# A nanobody against the helical face of a RelE/ParE family toxin

A tyrosine projects from one helix of the target, a type II toxin-antitoxin system RelE/ParE family toxin from Erysipelothrix aquatica. Around it lie several glutamates and a nonpolar patch, and the binder, a nanobody, covers this face with its three CDR loops and part of its framework.

Target sequence: MEIKYINEEEFYKEISKLNKKLFAKVIRTLETVEGDGLEYVDTKHVDGEIYEIRIRHANDAYRVLFKYDEKARDVIVVSHGFAKKTQRTPEKEKQKARRRFE

Starting nanobody: QVQLQESGGGLVQPGGSLRLSCAASGSISKIILMGWYRQTPGNQRELVATIVIAGRKAYADSLKGRFTISRENAENTVYLQMNSLKPEDTAIYYCKYRILLSRYYSAGYWGQGTQVTVSS

Backbone model:
Amino acid sequence: MEIKYINEEEFYKEISKLNKKLFAKVIRTLETVEGDGLEYVDTKHVDGEIYEIRIRHANDAYRVLFKYDEKARDVIVVSHGFAKKTQRTPEKEKQKARRRFE
Amino acid sequence: QVQLQESGGGLVQPGGSLRLSCAASGSISKIILMGWYRQTPGNQRELVATIVIAGRKAYADSLKGRFTISRENAENTVYLQMNSLKPEDTAIYYCKYRILLSRYYSAGYWGQGTQVTVSS
Repeated sequence: MEIKYINEEEFYKEISKLNKKLFAKVIRTLETVEGDGLEYVDTKHVDGEIYEIRIRHANDAYRVLFKYDEKARDVIVVSHGFAKKTQRTPEKEKQKARRRFE
Repeated sequence: QVQLQESGGGLVQPGGSLRLSCAASGSISKIILMGWYRQTPGNQRELVATIVIAGRKAYADSLKGRFTISRENAENTVYLQMNSLKPEDTAIYYCKYRILLSRYYSAGYWGQGTQVTVSS
């Protein structure tokens, strides 16, 4: 599966701020998506065209917001990720993704 | 338009060391990620180590600190220092670069692989 990013440089700079174990898990999860697709990672529909990849290590949670490409079924477009403090995806993160996908 | 050249593989005794290198050449704008993977017969490639654009490193847990990834700042080159080598480290080692091609898109490039054999 191909992963495209609205801002890939920003994404990787931001995940570099995570703790060691969570950072490594985000890296491995994205590699799994590229190599094996979404079937082997924890995903959830969030709202409209927005989906999330859910990544956990111990008590830490990270979410990566994405949409499917409009023309290619084996392509996803990542908006951004964020550290999750609650079970629901915050409305501000959904709105950010909507703006980036416009 | 990007070419990767790996070197440093070979035969080594248990407990020995090797240093792998991977130089990238061609049309290189910005490197998002550089990494090393390994593959044994009948298995999928596994991540060994990676450096991302901000300089942060990640390692497979199974290495237990025996391997160190590094980069040369002025050269598009990534290294893997492998110490205390064990027979289970025997594999083909591949380097991978992820390079930004445009404002929003990147591509992954793979080396041809270099054999590392740890045997008495």

All structures and effects on binding described here come from computation, not experiment. Numbering is sequential along each chain and follows no antibody convention. Each mutant is built on and compared with the baseline, the best design so far.

## The glutamates and their neighbours

The first mutant combines K30F and I32V in CDR1, where K30 forms a salt bridge with target E9 and I32 rests against target E8, E9 and Y12. The modelled interaction gets much weaker. F30 touches E9 but cannot pair with its charge, and the shorter V32 no longer reaches E9. Either loss could be responsible.

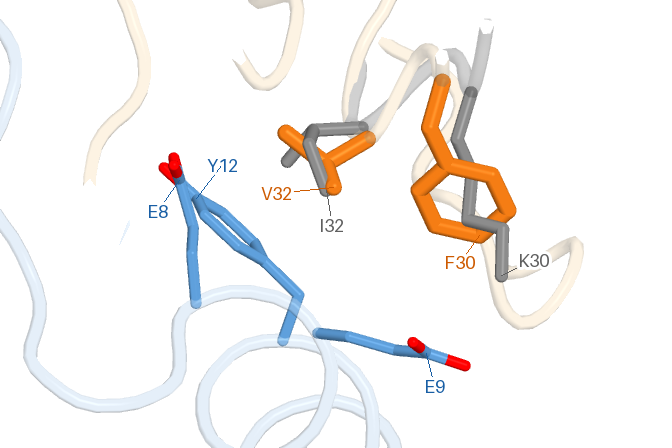
I32V and K30F beside target E8, E9 and Y12, with old side chains gray, new ones orange and target residues blue. Only one of the repeated predictions is pictured each time, with dashes for its possible hydrogen bonds; only those that persist from model to model count as bonds in the text.

V52I and R98S come next. In CDR2, V52 lies against target Y12 and F23; in CDR3, R98 forms salt bridges with target E8 and E34 and a hydrogen bond to the backbone of I3. This mutant is a far poorer predicted binder. I52 adds contact with target S16, while S98 manages only a hydrogen bond to E8. The missing positive charge is a plausible cause, though untested on its own.

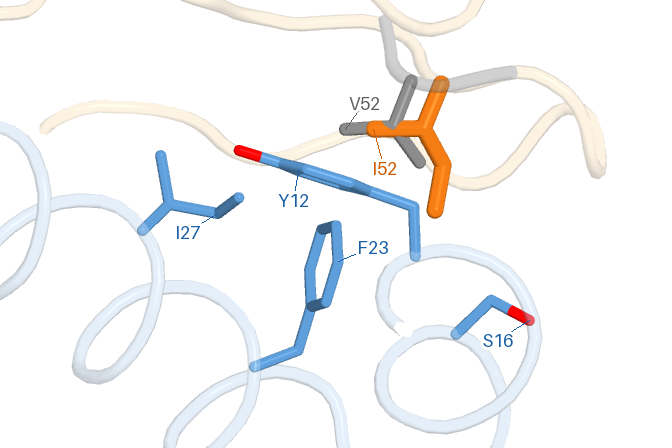
V52I with target Y12, S16, F23 and I27.

S106T alters a CDR3 serine that hydrogen-bonds to target E8. Predicted binding stays about the same, and serine is retained. Threonine preserves the bond and adds some packing against E8, so its methyl group seems tolerated without being useful.

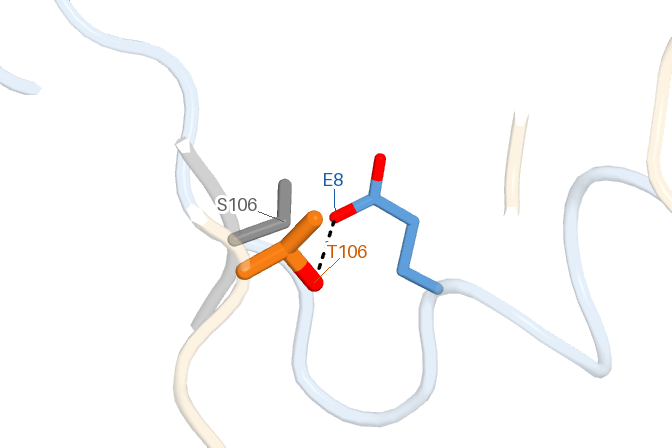
S106T beside target E8.

R98G, at the arginine between the target's two glutamates, is paired with Y104K, whose tyrosine leans on target I6. The modelled interaction weakens sharply. G98 makes no lasting contact, and K104 only grazes target Y5 and I6. Lost charge pairing and lost packing may both contribute.

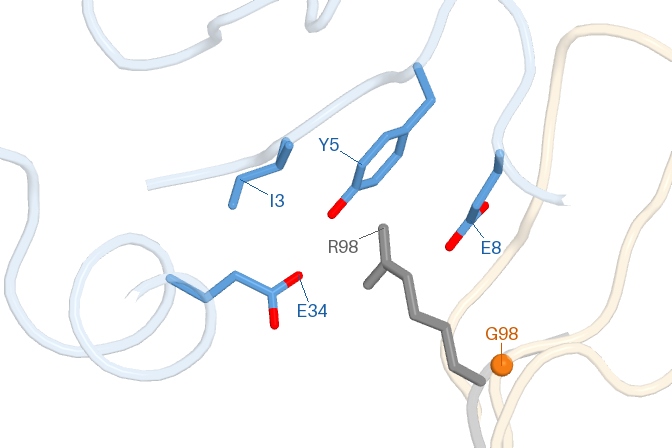
R98G with target I3, Y5, E8 and E34.

## The CDR2 edge and the CDR1 contact

Binder R56 lies over target S16 and F23 and donates hydrogen bonds to the backbone of S16 and L18. R56I replaces it, while S106A removes the hydroxyl facing target E8. The result is a much poorer predicted binder. I56 keeps the packing without the hydrogen bonds, and A106 bonds to E8 through its backbone. Backbone carbonyls need donors, so leaving them unpartnered may explain some of the decline.

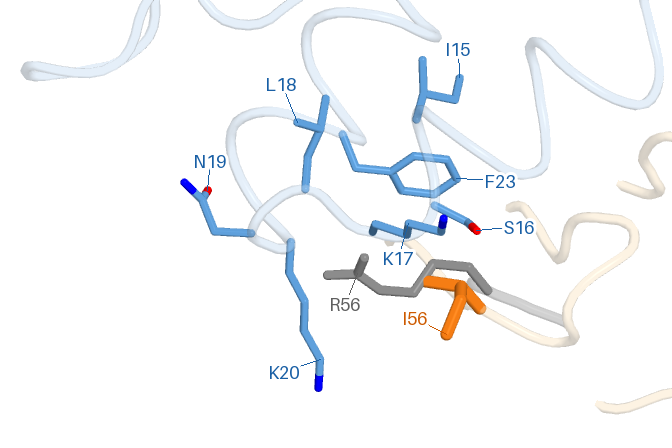
R56I with the target stretch from I15 to K20, and F23.

I32Y enlarges the residue against target E8, E9 and Y12, and A54P replaces an alanine touching target K13. Predicted binding falls steeply. Y32 keeps the same neighbours, but P54 loses hold of K13, and binder K30 and I53 stop packing against E9. A bulky ring or a rigid proline could each disturb the fit.

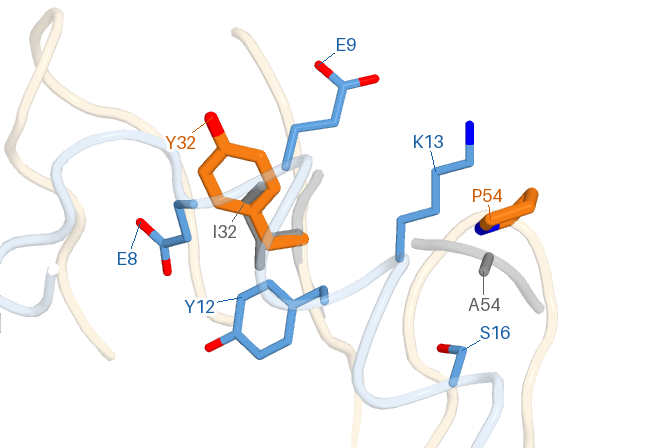
I32Y and A54P near target E8, E9, Y12, K13 and S16.

I32L changes only the shape of the side chain meeting target E8, E9 and Y12. The modelled interaction gets stronger, and this mutant becomes the baseline. L32 touches the same residues, binder L33 now reaches Y12, and R98 loses its bond to target I3. Leucine, which branches farther from the backbone, probably settles more comfortably here.

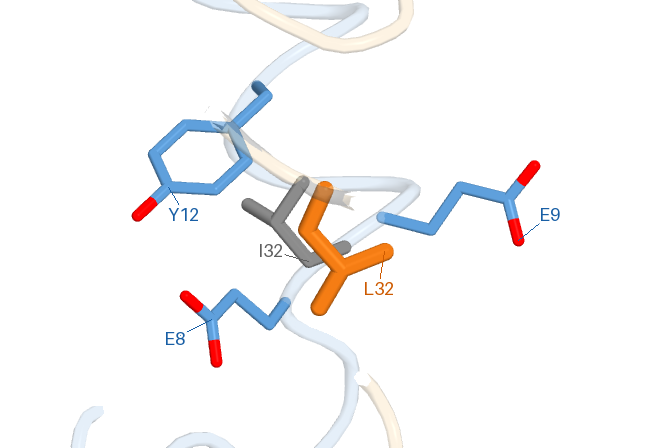
I32L against target E8, E9 and Y12.

## The rim of the interface

K57M and Y59Q change CDR2 residues that only brush target F23 and R28, respectively. Together they make a far poorer predicted binder. M57 remains marginal and Q59 has no persistent contact, differences too small to explain the result.

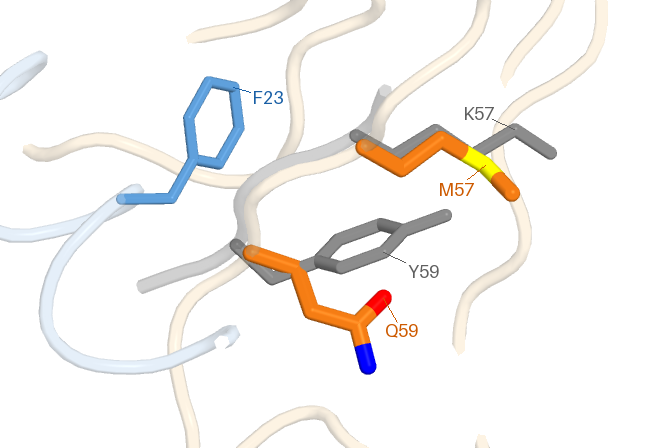
K57M and Y59Q, with target F23.

K57Y alone puts a ring in place of the lysine skimming target F23. The modelled interaction gets weaker. Tyrosine makes equally little contact, so the reason is unclear; lysine may matter for overall charge or loop shape.

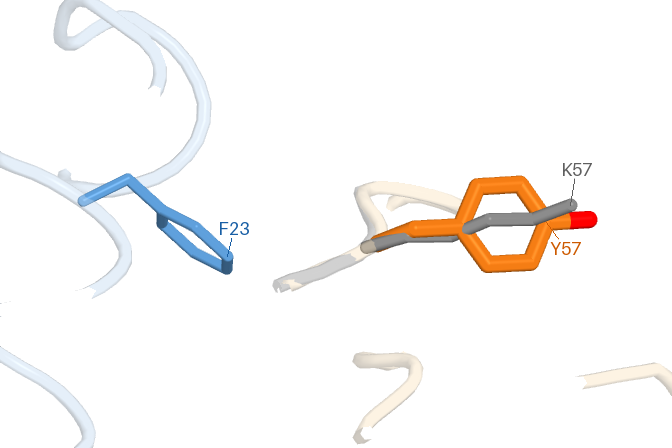
K57Y near target F23.

R98E reverses the charge that pairs with target E8 and E34, and Y105I replaces a CDR3 tyrosine in faint contact with target K4. Predicted binding is much weaker, and the complex can no longer be modelled reliably. Repulsion between glutamates is a reasonable guess, but no dependable contacts exist to check it.

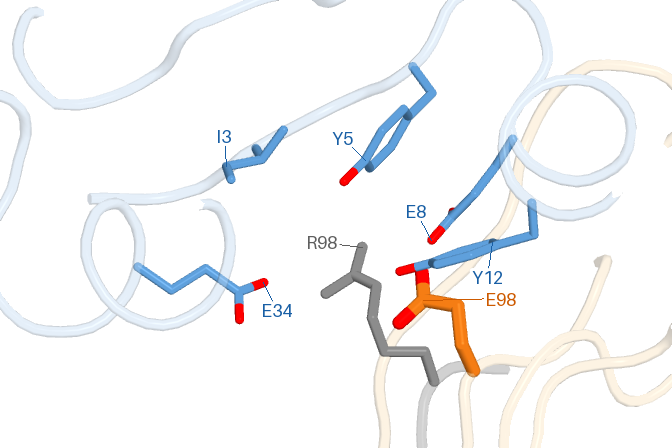
R98E with target I3, Y5, E8, Y12 and E34.

Y59H changes the residue brushing target R28, while S106G removes the side chain bonded to target E8. This is a poorer predicted binder. H59 makes no stable contact, G106 bonds to E8 through its backbone, and binder D61 loses its salt bridge with target K21. Extra flexibility from glycine could play a part.

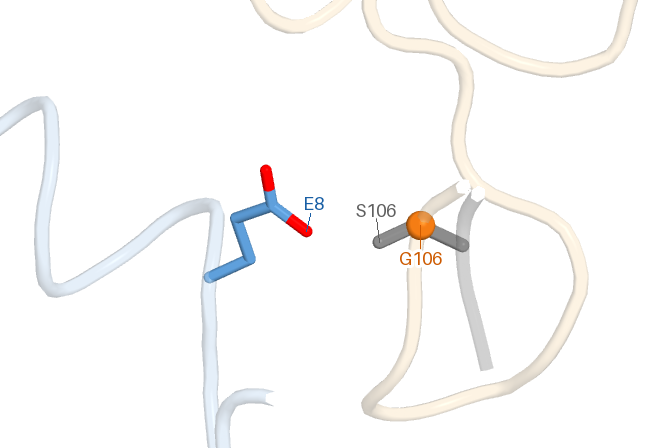
S106G beside target E8.

## CDR2 and the target's second helix

R56L replaces the donor to the backbone of target S16 and L18, and K57T shortens the lysine near target F23. The modelled interaction becomes much weaker. L56 touches S16, K20 and F23 without hydrogen bonding, and T57 stays peripheral. The lost bonds are suspect, although position 57 is also sensitive.

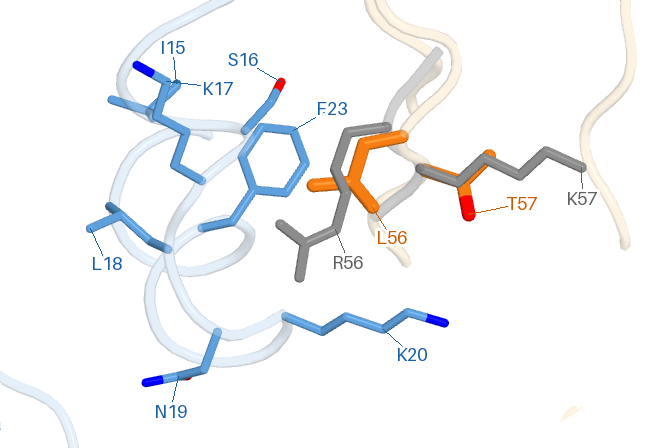
R56L and K57T with target I15 through K20, and F23.

The next mutant joins L33R, at a CDR1 leucine touching target Y12, with A58Y, at a CDR2 alanine against target F23 and A24. It is a better predicted binder, and both substitutions enter the baseline. R33 stays on Y12 and forms a salt bridge with target E31, which binder K96 relinquishes. Y58 spreads across target A24, I27 and R28, and framework L47 meets E31. Both charge pairing and broader packing could help, and their shares cannot be separated.

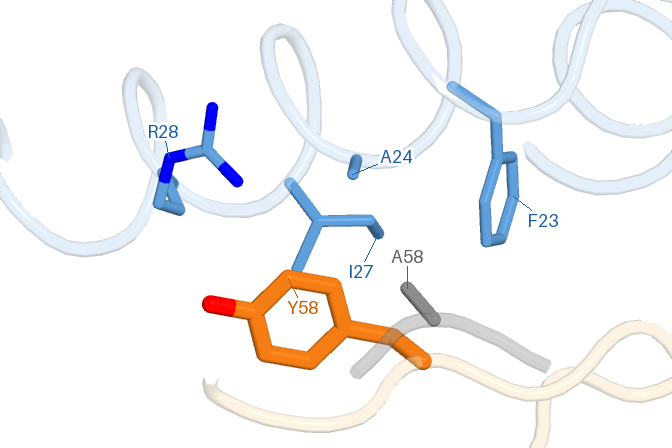
A58Y with target F23, A24, I27 and R28.

R33A trims the arginine spanning target Y12 and E31, while R56Y replaces the one bonded to the backbone of S16 and L18. Predicted binding drops a long way. A33 still touches Y12 and Y56 touches S16, but the salt bridge and hydrogen bonds disappear. The nanobody shifts, drawing Y58 away from target I27 and R28, perhaps because two polar anchors are gone.

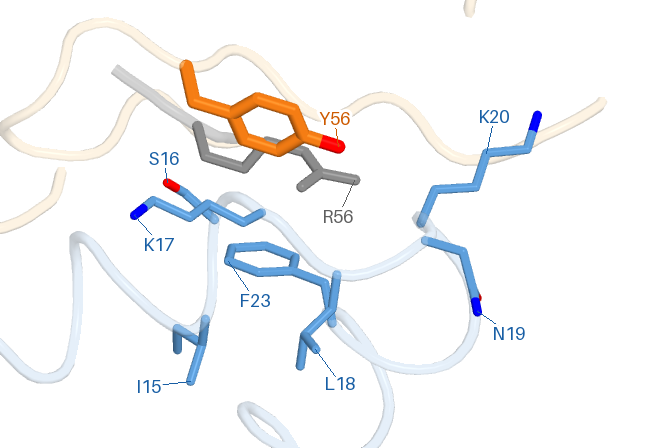
R56Y with target I15 through K20, and F23.

R56N puts a short, neutral amide where arginine binds the backbone of target S16 and L18. The modelled interaction is essentially unchanged, and arginine stays. N56 hydrogen-bonds to both the backbone and side chain of S16 and still touches F23. Hydrogen bonding thus appears more important here than positive charge.

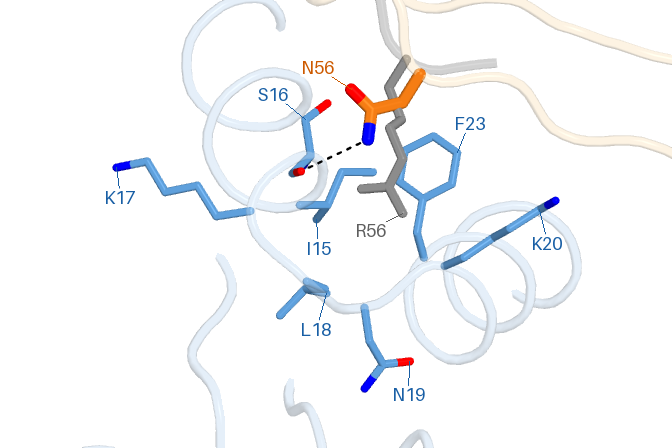
R56N near target S16, L18 and F23.

Y58E exchanges the ring covering target A24, I27 and R28 for a carboxylate. A far poorer predicted binder results. E58 touches only F23 and A24, and binder L47 leaves target E31, although R98 regains several contacts. The likely cost is lost coverage, along with a charge placed against nonpolar surface.

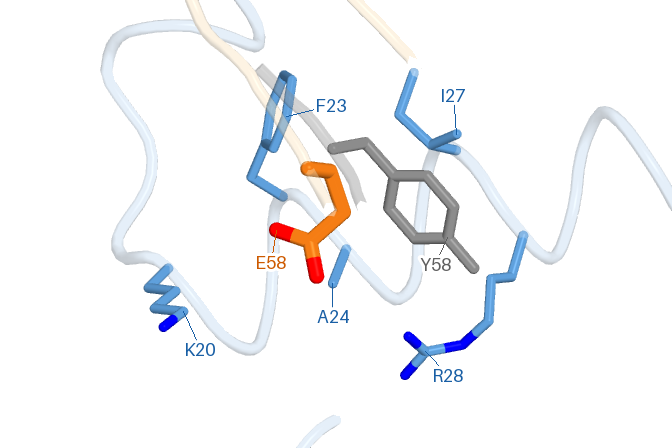
Y58E with target K20, F23, A24, I27 and R28.

K30R changes the salt-bridge partner of target E9, and R33G removes the side chain spanning target Y12 and E31. The modelled interaction gets far weaker. R30 keeps its bridge but approaches the like-charged target K13. G33 makes no steady contribution, and binder L32 loses Y12. Repulsion and the uncovered tyrosine may both count.

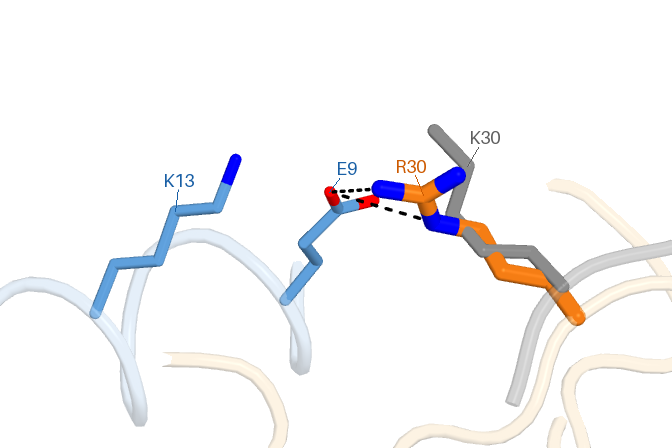
K30R with target E9 and K13.

R56L on its own replaces the hydrogen-bond donor to target S16 and L18. Predicted binding weakens. Leucine still lies against S16 and F23 but forms no hydrogen bonds. Set beside asparagine, it suggests that packing alone is insufficient here.

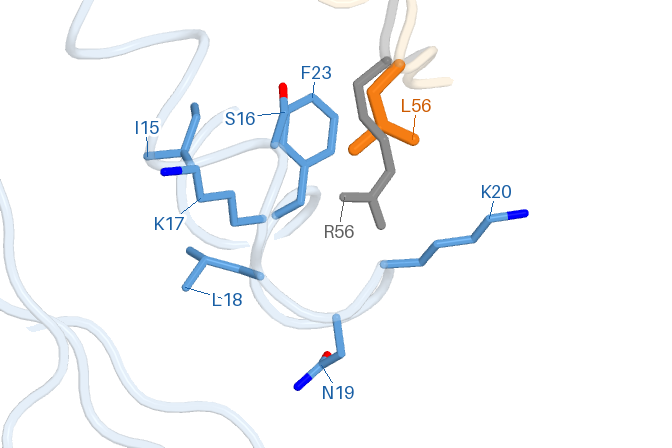
R56L near target S16, L18 and F23.

## What this surface asks of a binder

The best design carries I32L, L33R and A58Y. It is a far better predicted binder than the starting nanobody, and its interface is modelled with confidence.

Final nanobody: QVQLQESGGGLVQPGGSLRLSCAASGSISKILRMGWYRQTPGNQRELVATIVIAGRKYYADSLKGRFTISRENAENTVYLQMNSLKPEDTAIYYCKYRILLSRYYSAGYWGQGTQVTVSS

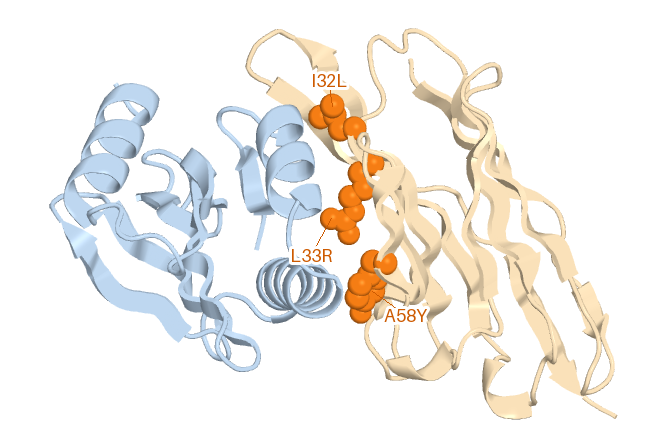
The final complex, with the target pale blue, the binder pale orange and side chains that differ from the start as orange spheres.

The predictions favor positive side chains facing the target's glutamates: binder K30 at E9, R33 at E31, K96 at E34 and R98 at E8. This is a pattern across the interface, since K96 is never varied and the others change only in pairs of substitutions. Framework Y37 and Q44, also untested, add hydrogen bonds to target E31 and to G35 and D36, respectively.

Around target Y12, the predictions favor leucine at binder position 32, with V52 alongside. Position 58 suits a broad aromatic side chain over target A24, I27 and R28. Position 56 needs a donor that reaches the backbone of target S16, either arginine or asparagine, and position 106 accepts serine or threonine against target E8.

The models argue against an acid at binder position 58, a purely hydrophobic side chain at 56 and, less directly, removing the arginines at 33 and 98. The rim deserves caution too: every mutant that alters K57 or Y59 is a poorer predicted binder, although these residues scarcely meet the target.